# Reading a nanobody interface, swap by swap

An alanine on a β-strand offers its backbone as a hydrogen-bonding partner, with an acidic residue on either side and helices nearby. This site belongs to our target, a pyridoxamine 5'-phosphate oxidase family protein from Pseudonocardiaceae, and the binder is a 113-residue nanobody. All structures and binding changes here are computed predictions, not measurements.

Target sequence: MSETAVSALARTTLAAHQSLYLATAGASGPWVNGVFFAEADLFTLVLVLEQRGRTLAAIRENPVASVIVSTGSPADPFLQASVRVEILDGDEAQAARDLLVAKVPYATPFLDTPIETVRLHVDSWRVTDIPNGMLPGRELAAV

Starting nanobody: QVQLVESGGGLVQPGRSLRLSCAASGYDFSGSAMAWYRQAPGKQRELVASIAHSGYTYYADSVKGRFTISRDNGKNTVYLQMNSLKPEDTAVYYCNVNAGKYWGQGTQVTVSS

Computed backbone of the complex, before any changes:
């Protein structure tokens, strides 16, 4: 499968999902959370986290996390990555929230609660698609 | 270096149309979400329309049915077709790429008799 085809599969997989699972590794050990997200580009995701939640607390201790974008079945295409988390403020945070609710309107009530807005930076996706013979997954690097 | 250049603004009468363009250079934005924002004097900047890389679009309620966002990835450009313009559409319109990461300098749209 060409790099263009792997890129297209990654893009369609991101567009087809409204949530991801975000795994963090703070002082209390591993933690995983289901979170709504939107893609700002193929290698940049935006989302919001509860200000007093375990996920954000872990990120403040260790801004490196992992994500999986999946239906929950490994028989469907899925994406995995290590990410670096950037906490946003000001106009950037507002634009990220605007993008999130444009994709996921039912995330809107969460924006009225104490949240922080974050951007996830992906250096490389691992793209897995077992029915189409993409196992082990293909690496799709940013650049 | 990344630059966004808006064009197509101007002074028009109510009910007329304008088409805004935002051309990007220094970065290929074909994979990015793109948006138009506007800011009227004394008001906060507000989202007008956005378009995902997939083609999925969003519109503010105040412009639905009158404005259309589109993109031409071959030209690294996003457009805003603004039909049936009203005085309340008067604002500086800003192009935005990558959810707030890159902003243009703005183009003025004035709708007045």
């Amino acid at each position: 499968m060409s790099e263009t085809a792997v890129s297209a599969l990654a893009r369609t997989t991101l567009a087809a999902h409204q949530s991801l699972y975000l795994a963090t590794a703070g002082a209390s050990g591993p933690w995983v959370n289901g979170v709504f997200f939107a893609e700002a580009d193929l290698f940049t995701l935006v989302l919001v986290l509860e200000q007093r939640g375990r996920t954000l607390a872990a990120i403040r201790e260790n801004p490196v996390a992992s994500v999986i974008v999946s239906t929950g079945s490994p028989a469907d295409p899925f994406l995995q990555a290590s990410v670096r988390v950037e906490i946003l403020d000001g106009d950037e945070a507002q634009a990220a929230r605007d993008l999130l609710v444009a994709k996921v309107p039912y995330a809107t009530p969460f924006l009225d609660t104490p949240i922080e807005t974050v951007r996830l930076h992906v250096d490389s996706w691992r793209v897995t698609d077992i029915p189409n013979g993409m196992l082990p997954g293909r690496e799709l690097a940013a650049v | 270096q990344v630059q966004l250049v808006e064009s197509g603004g101007g002074l028009v009468q109510p009910g007329r149309s304008l088409r805004l363009s935002c051309a990007a250079s220094g970065y290929d934005f074909s994979g990015s979400a793109m948006a138009w924002y506007r800011q009227a004097p004394g008001k906060q900047r507000e989202l007008v329309a956005s378009i995902a890389h997939s083609g999925y679009t969003y519109y503010a309620d105040s412009v639905k049915g009158r404005f259309t966002i589109s993109r031409d990835n071959g030209k690294n450009t996003v457009y805003l077709q603004m039909n049936s313009l009203k005085p309340e559409d008067t604002a500086v319109y800003y192009c935005n790429v990558n959810a707030g990461k890159y902003w243009g300098q703005g183009t003025q749209v004035t709708v007045s008799s």

Numbering runs sequentially along each chain, with no antibody scheme. At the start, the binder's Tyr27, Ala33 and Asn98 meet the target's strand at Ala40 and Asp41, while binder His53 lies against target Arg11 and Glu39. The binder's Tyr37, Leu47, Tyr58 and Ala99 cover a target helix bearing Ala95, Asp98, Leu99 and Ala102.

Each mutant is made from, and compared with, the best design so far, called the working design.

## 1. S32L and Y56L

Q: Would S32L with Y56L be considered an affinity-maturing change?

A: No, predicted affinity erodes severely. Ser32 in CDR1 only grazes target Ala40 and Asp41, as Tyr56 in CDR2 does target Ala102 and Lys103. With both leucines, the nanobody cannot be placed reliably. Such light contacts do not explain the loss, and neither swap can be blamed alone.

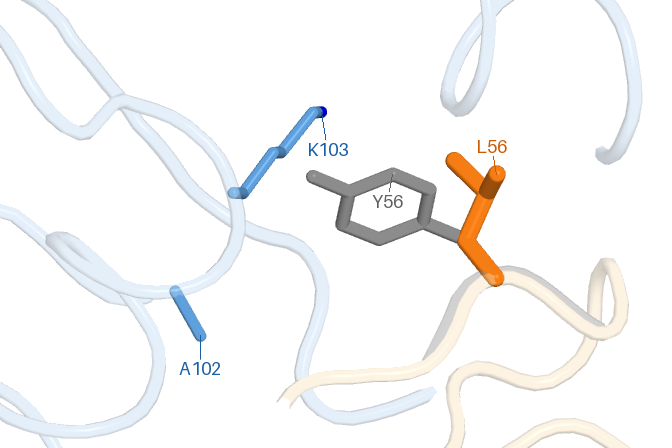
Y56L is laid onto the earlier pose near target Ala102 and Lys103, with the old side chain gray, the new one orange and target residues blue. These views use one predicted model apiece and draw its polar contacts as dashes; only those that persist from model to model count as bonds in the text.

## 2. N98S and A99R

Q: What do N98S and A99R do to the strength of the complex?

A: They are predicted to weaken it greatly. In CDR3, Asn98 rests on target Ala40 and hydrogen-bonds to Asp41, while binder Ala99 sits against target Leu99. The mutant has no dependable binding geometry. Serine may be too short or arginine too bulky, but the pairing hides which matters.

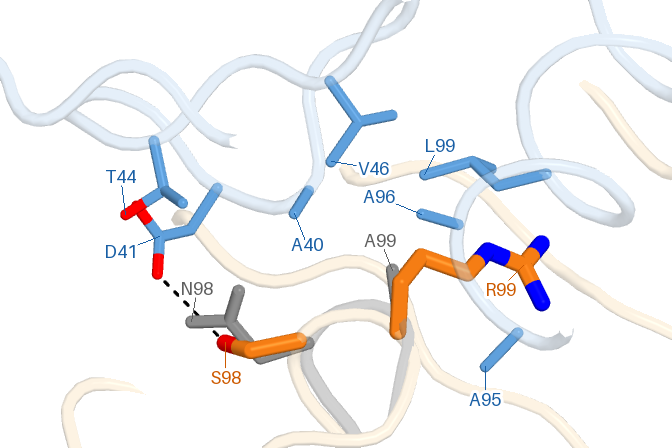
N98S and A99R appear with target Ala40, Asp41, Ala95 and Leu99.

## 3. S54N

Q: Which bin does S54N belong in: stronger binder, weaker binder, or no change?

A: Stronger binder, by prediction. This CDR2 position brushes the target's helical Ala15 both before and after the swap. Asparagine reaches a little farther than serine, but the contacts show no clear cause for the gain. S54N joins the working design.

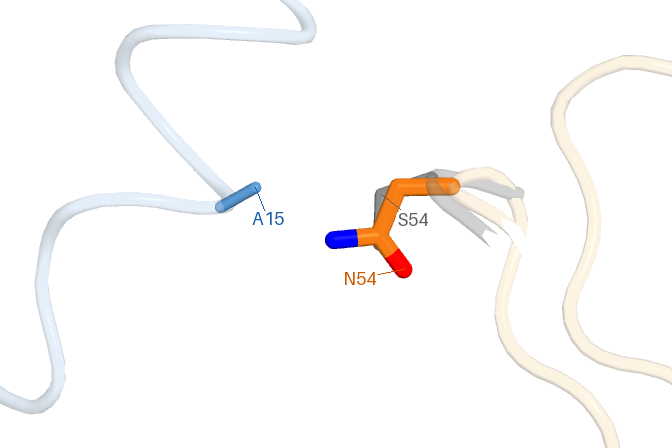
S54N is shown beside target Ala15.

## 4. A33E

Q: May I ask whether A33E is bad news for binding?

A: Yes, the prediction is very bad news. Ala33 in CDR1 makes a backbone-to-backbone hydrogen bond with target Ala40 and nestles against target Leu99. With glutamate, no convincing complex emerges. A long, charged side chain probably fits poorly against leucine where the backbones run so close.

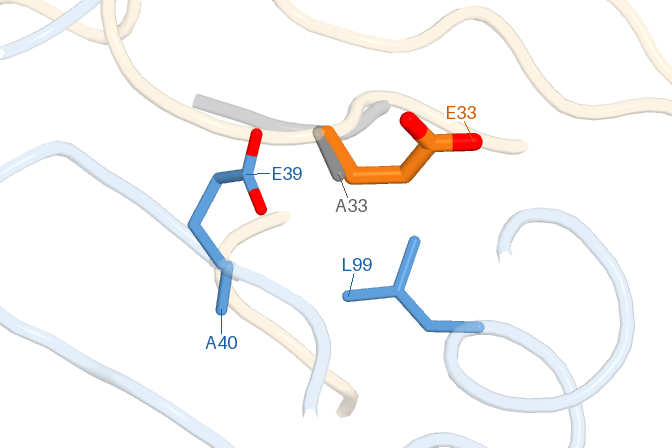
A33E is laid onto the earlier pose with target Glu39, Ala40 and Leu99.

## 5. G31A

Q: Would G31A count as affinity-maturing?

A: No, it erodes computed affinity. Gly31 in CDR1 skims target Arg11, Ala40, Asp41 and Leu42. Alanine gains a backbone hydrogen bond with that leucine, so the contacts leave the decline unexplained. An added hydrogen bond need not improve a design.

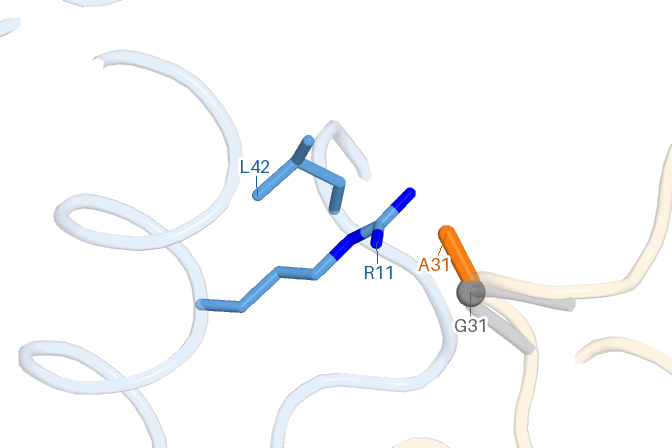
G31A is drawn with target Arg11 and Leu42.

## 6. G100L

Q: What does G100L do to the strength of the complex?

A: It weakens the modelled complex sharply. Gly100 in CDR3 lies just within reach of target Glu92, Ala95 and Arg119, and with leucine the nanobody's placement becomes uncertain. There may be little room for a side chain, or the loop may need a backbone shape that glycine adopts most easily.

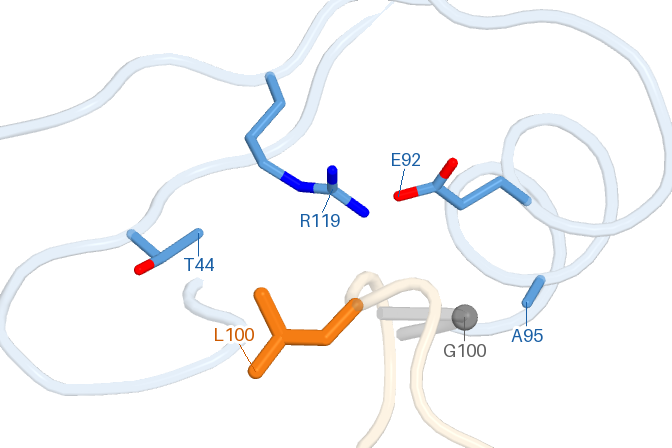
G100L is overlaid on the earlier pose among target Thr44, Glu92, Ala95 and Arg119.

## 7. A99P

Q: How would you sort A99P: stronger binder, weaker binder, or no change?

A: A far weaker binder is predicted. In the working design, Ala99 touches target Leu99 and hydrogen-bonds through its backbone to target Arg119. The proline mutant finds no trustworthy fit. Proline restricts the backbone and lacks an amide hydrogen, so it may distort CDR3.

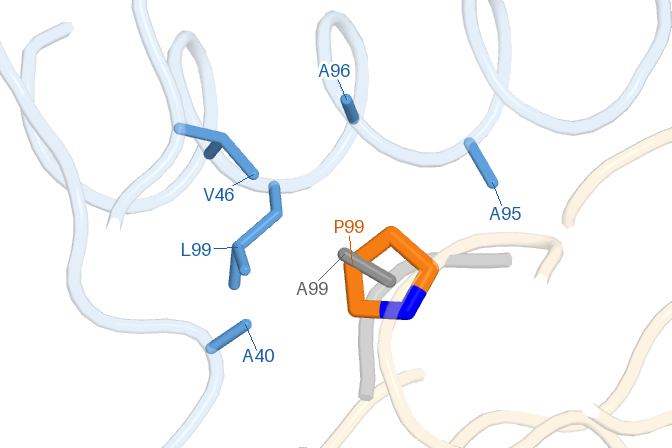
A99P appears among target Ala40, Val46, Ala95, Ala96 and Leu99.

## 8. S50W and Y58W

Q: If you don't mind my asking, are S50W and Y58W bad news for binding?

A: Yes, expected binding falls steeply. Both CDR2 positions face target Ala102, which Ser50 touches faintly and Tyr58 firmly. With two tryptophans, the binding arrangement is left in doubt. Crowding against the helix is plausible, though either swap could be responsible.

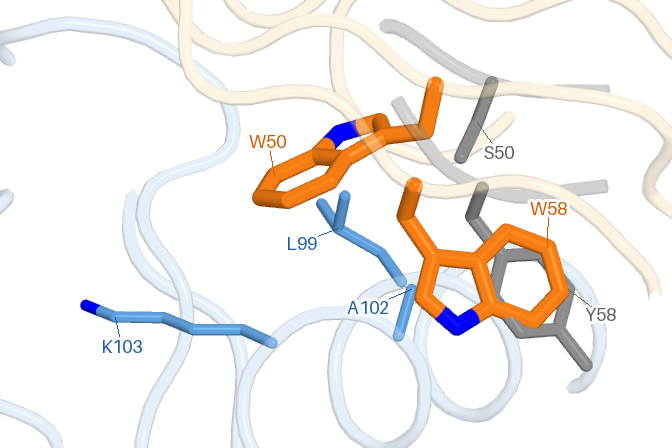
S50W and Y58W are shown with target Leu99, Ala102 and Lys103.

## 9. G31D

Q: Is G31D an affinity-maturing change?

A: Yes, it matures predicted affinity. Where glycine makes only glancing contacts, the binder's Asp31 forms a salt bridge with target Arg11 and leans on target Leu42. Since alanine does not help here, the likely benefit is the negative carboxylate pairing with the positive arginine. G31D joins S54N in the working design.

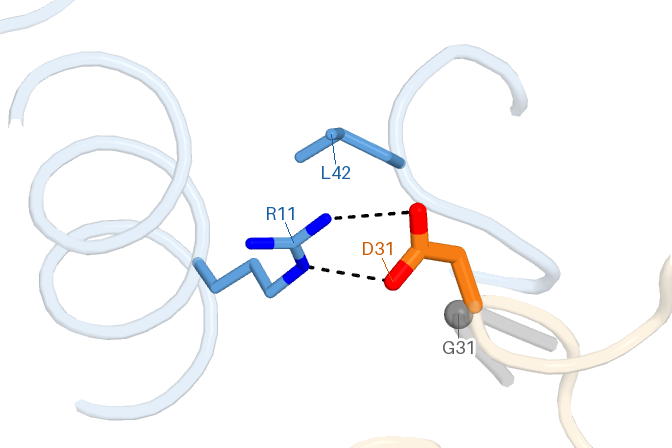
G31D is pictured with target Arg11 and Leu42.

## 10. N98Y

Q: How does N98Y affect the strength of the complex?

A: It weakens the computed complex greatly. Tyrosine keeps the contact with target Ala40 and adds Thr44, but gives up the hydrogen bond to target Asp41. Packing also disappears between binder Tyr37 and target Asp98, and between binder Ala99 and target Leu99. The large ring may push the nanobody away from the helix.

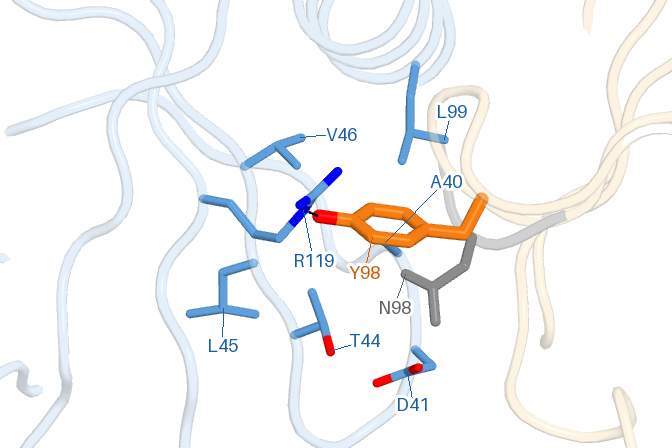
N98Y appears with nearby target residues, including Ala40, Asp41, Thr44 and Leu99.

## 11. D31S

Q: Does D31S go under stronger binder, weaker binder, or no change?

A: Weaker binder, by a wide predicted margin. Serine makes a backbone hydrogen bond with target Leu42, but loses aspartate's packing there and its salt bridge to target Arg11. A small polar group apparently cannot stand in for the charge.

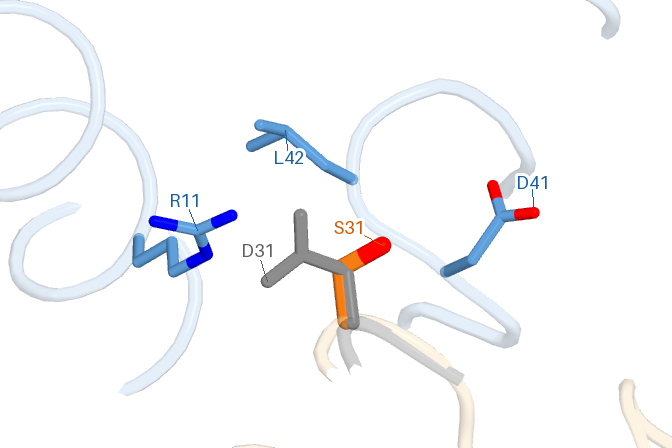
D31S is drawn with target Arg11, Asp41 and Leu42.

## 12. A33G

Q: Might I ask whether A33G is bad news for binding?

A: Yes, modelled binding suffers badly. Alanine holds target Ala40 by the backbone and touches Leu99, whereas the glycine mutant has no well-defined placement. Glycine could in principle make the same hydrogen bond, so the missing methyl group or the added flexibility is the likelier cause.

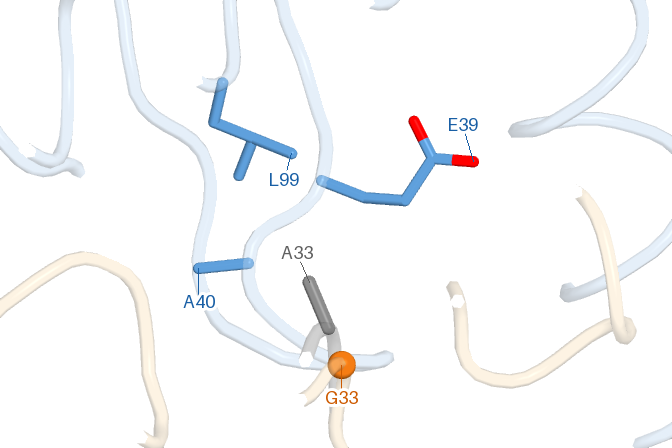
A33G is shown with target Glu39, Ala40 and Leu99.

## 13. A33S

Q: Would A33S qualify as affinity-maturing?

A: No, it erodes predicted affinity, though less drastically than glycine or glutamate. Serine preserves both the backbone bond to target Ala40 and the contact with target Leu99. Its size seems tolerable, but a hydroxyl probably suits that nonpolar neighbor less well than alanine's plain methyl.

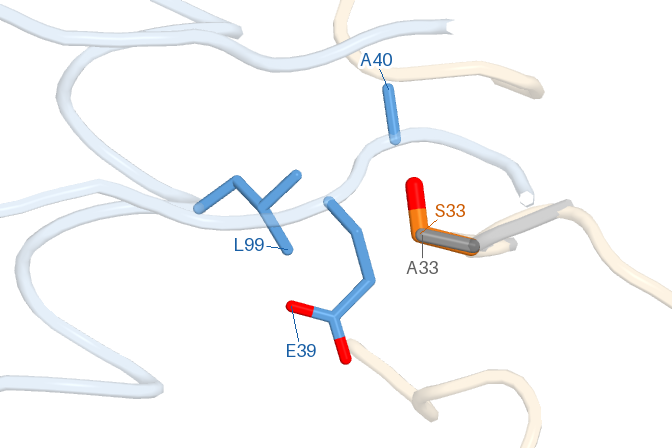
A33S is pictured with target Glu39, Ala40 and Leu99.

## 14. G100R

Q: What happens to the strength of the complex with G100R?

A: It drops steeply in the prediction. Glycine's faint contacts with target Glu92, Ala95 and Arg119 give way to an unreliable fit. Although arginine could pair with the glutamate, it fails as leucine does, suggesting a limit on space or backbone shape regardless of charge.

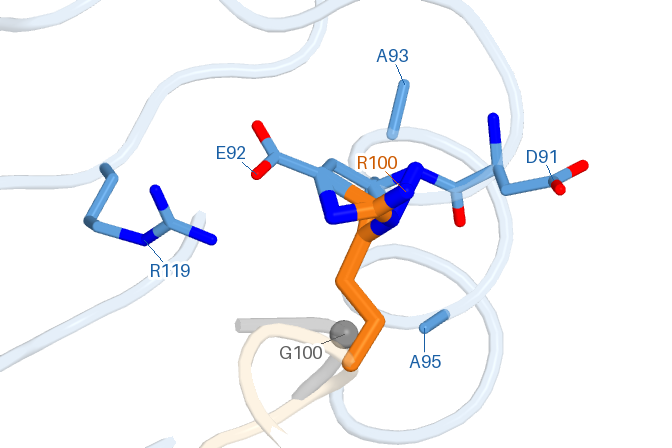
G100R appears near target Asp91, Glu92, Ala95 and Arg119.

## 15. D31V

Q: Which bin takes D31V: stronger binder, weaker binder, or no change?

A: Much weaker binder, as computed. Valine lies against target Leu42 and hydrogen-bonds to it backbone to backbone, and binder Lys101 gains contact with target Arg119. The salt bridge to target Arg11 is gone, however, and the new contacts seem unable to replace it.

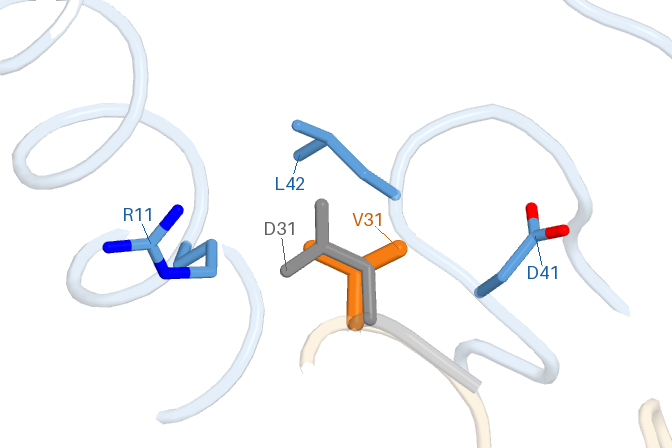
D31V is shown beside target Arg11, Asp41 and Leu42.

## 16. Y58G

Q: Would you mind telling me whether Y58G is bad news for binding?

A: Yes, it is bad news for predicted binding. The binder's Tyr58 covers target Ala102, while glycine keeps no lasting contact with the target. Removing the ring probably leaves this nonpolar spot on the helix exposed.

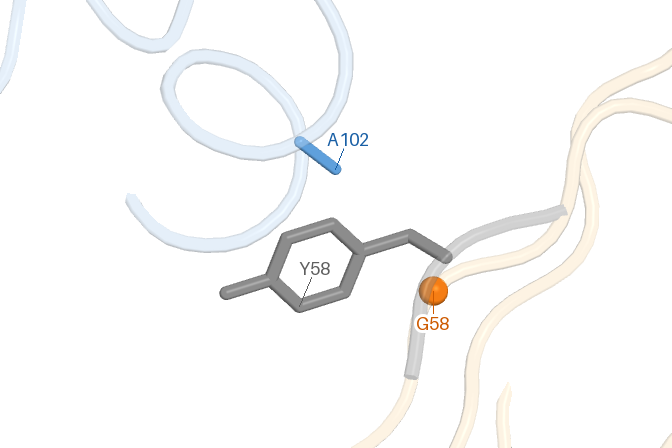
Y58G is drawn with target Ala102.

## 17. Y27G and S32N

Q: Would Y27G with S32N be considered affinity-maturing?

A: Yes, the pair matures modelled affinity. Binder Tyr27, initially hydrogen-bonded to target Asp41, only grazes it in the working design, and glycine makes no persistent contact. Also in CDR1, Asn32 brushes target Ala40 and Asp41 just as serine does. These contacts do not explain the gain, and neither swap earns sole credit. Both enter the working design.

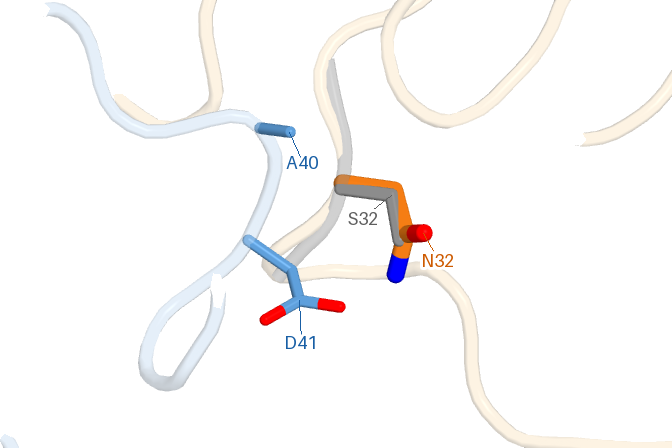
S32N is shown with target Ala40 and Asp41.

## 18. Y58L

Q: What does Y58L do to the strength of the complex?

A: It is expected to weaken it. Leucine still rests on target Ala102. Elsewhere, binder Asp31 gains packing against target Asp41, while binder Asn54 loses the close contact it now has with target Ala15. Tyrosine's flat ring may seat CDR2 better than a branched side chain or none at all.

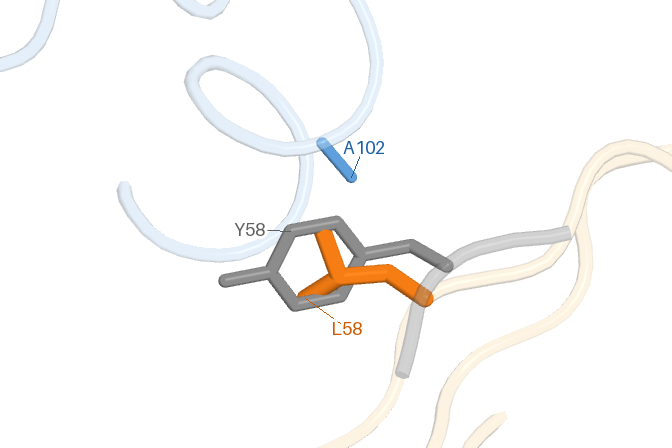
Y58L appears beside target Ala102.

## What this target wants

The best design is mutant 17, which carries Y27G, G31D, S32N and S54N. It is predicted to bind far better than the start, with a confidently modelled interface.

Final sequence: QVQLVESGGGLVQPGRSLRLSCAASGGDFSDNAMAWYRQAPGKQRELVASIAHNGYTYYADSVKGRFTISRDNGKNTVYLQMNSLKPEDTAVYYCNVNAGKYWGQGTQVTVSS

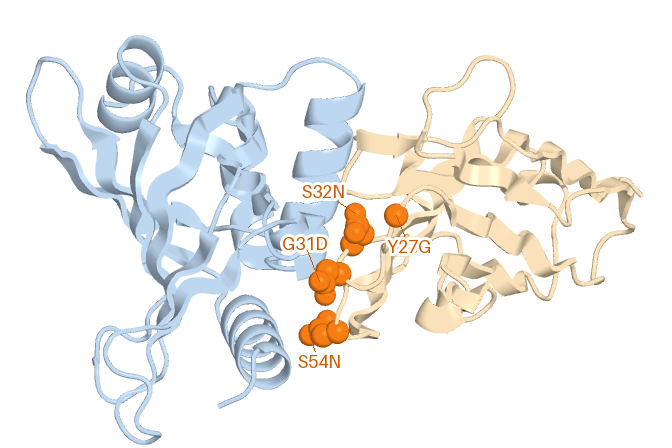
The whole final complex shows the target in pale blue and the binder in pale orange, with side chains that differ from the start as orange spheres.

Around the target's Arg11, the predictions favor a negative charge, supplied by binder Asp31. Nearby, binder His53 touches that arginine and hydrogen-bonds to target Glu39, and binder Asn54 rests on target Ala15.

Along the target's strand, they favor alanine at binder position 33, small and nonpolar enough to pair backbones with target Ala40 while touching Leu99. Binder Asn98 provides a compact hydrogen-bonding partner for target Asp41. The binder's Gly27 and Asn32 are supported only as a pair.

Across the helix, they favor the binder's Tyr58 on target Ala102 and its small Ala99 on target Leu99. The binder's framework residues Tyr37 and Leu47 also meet this helix at target Asp98, though no swap tests them.

The predictions discourage neutral replacements for the binder's Asp31, glycine or polar side chains at 33, glycine or leucine at 58, bulk at 98 or 100, and proline at 99.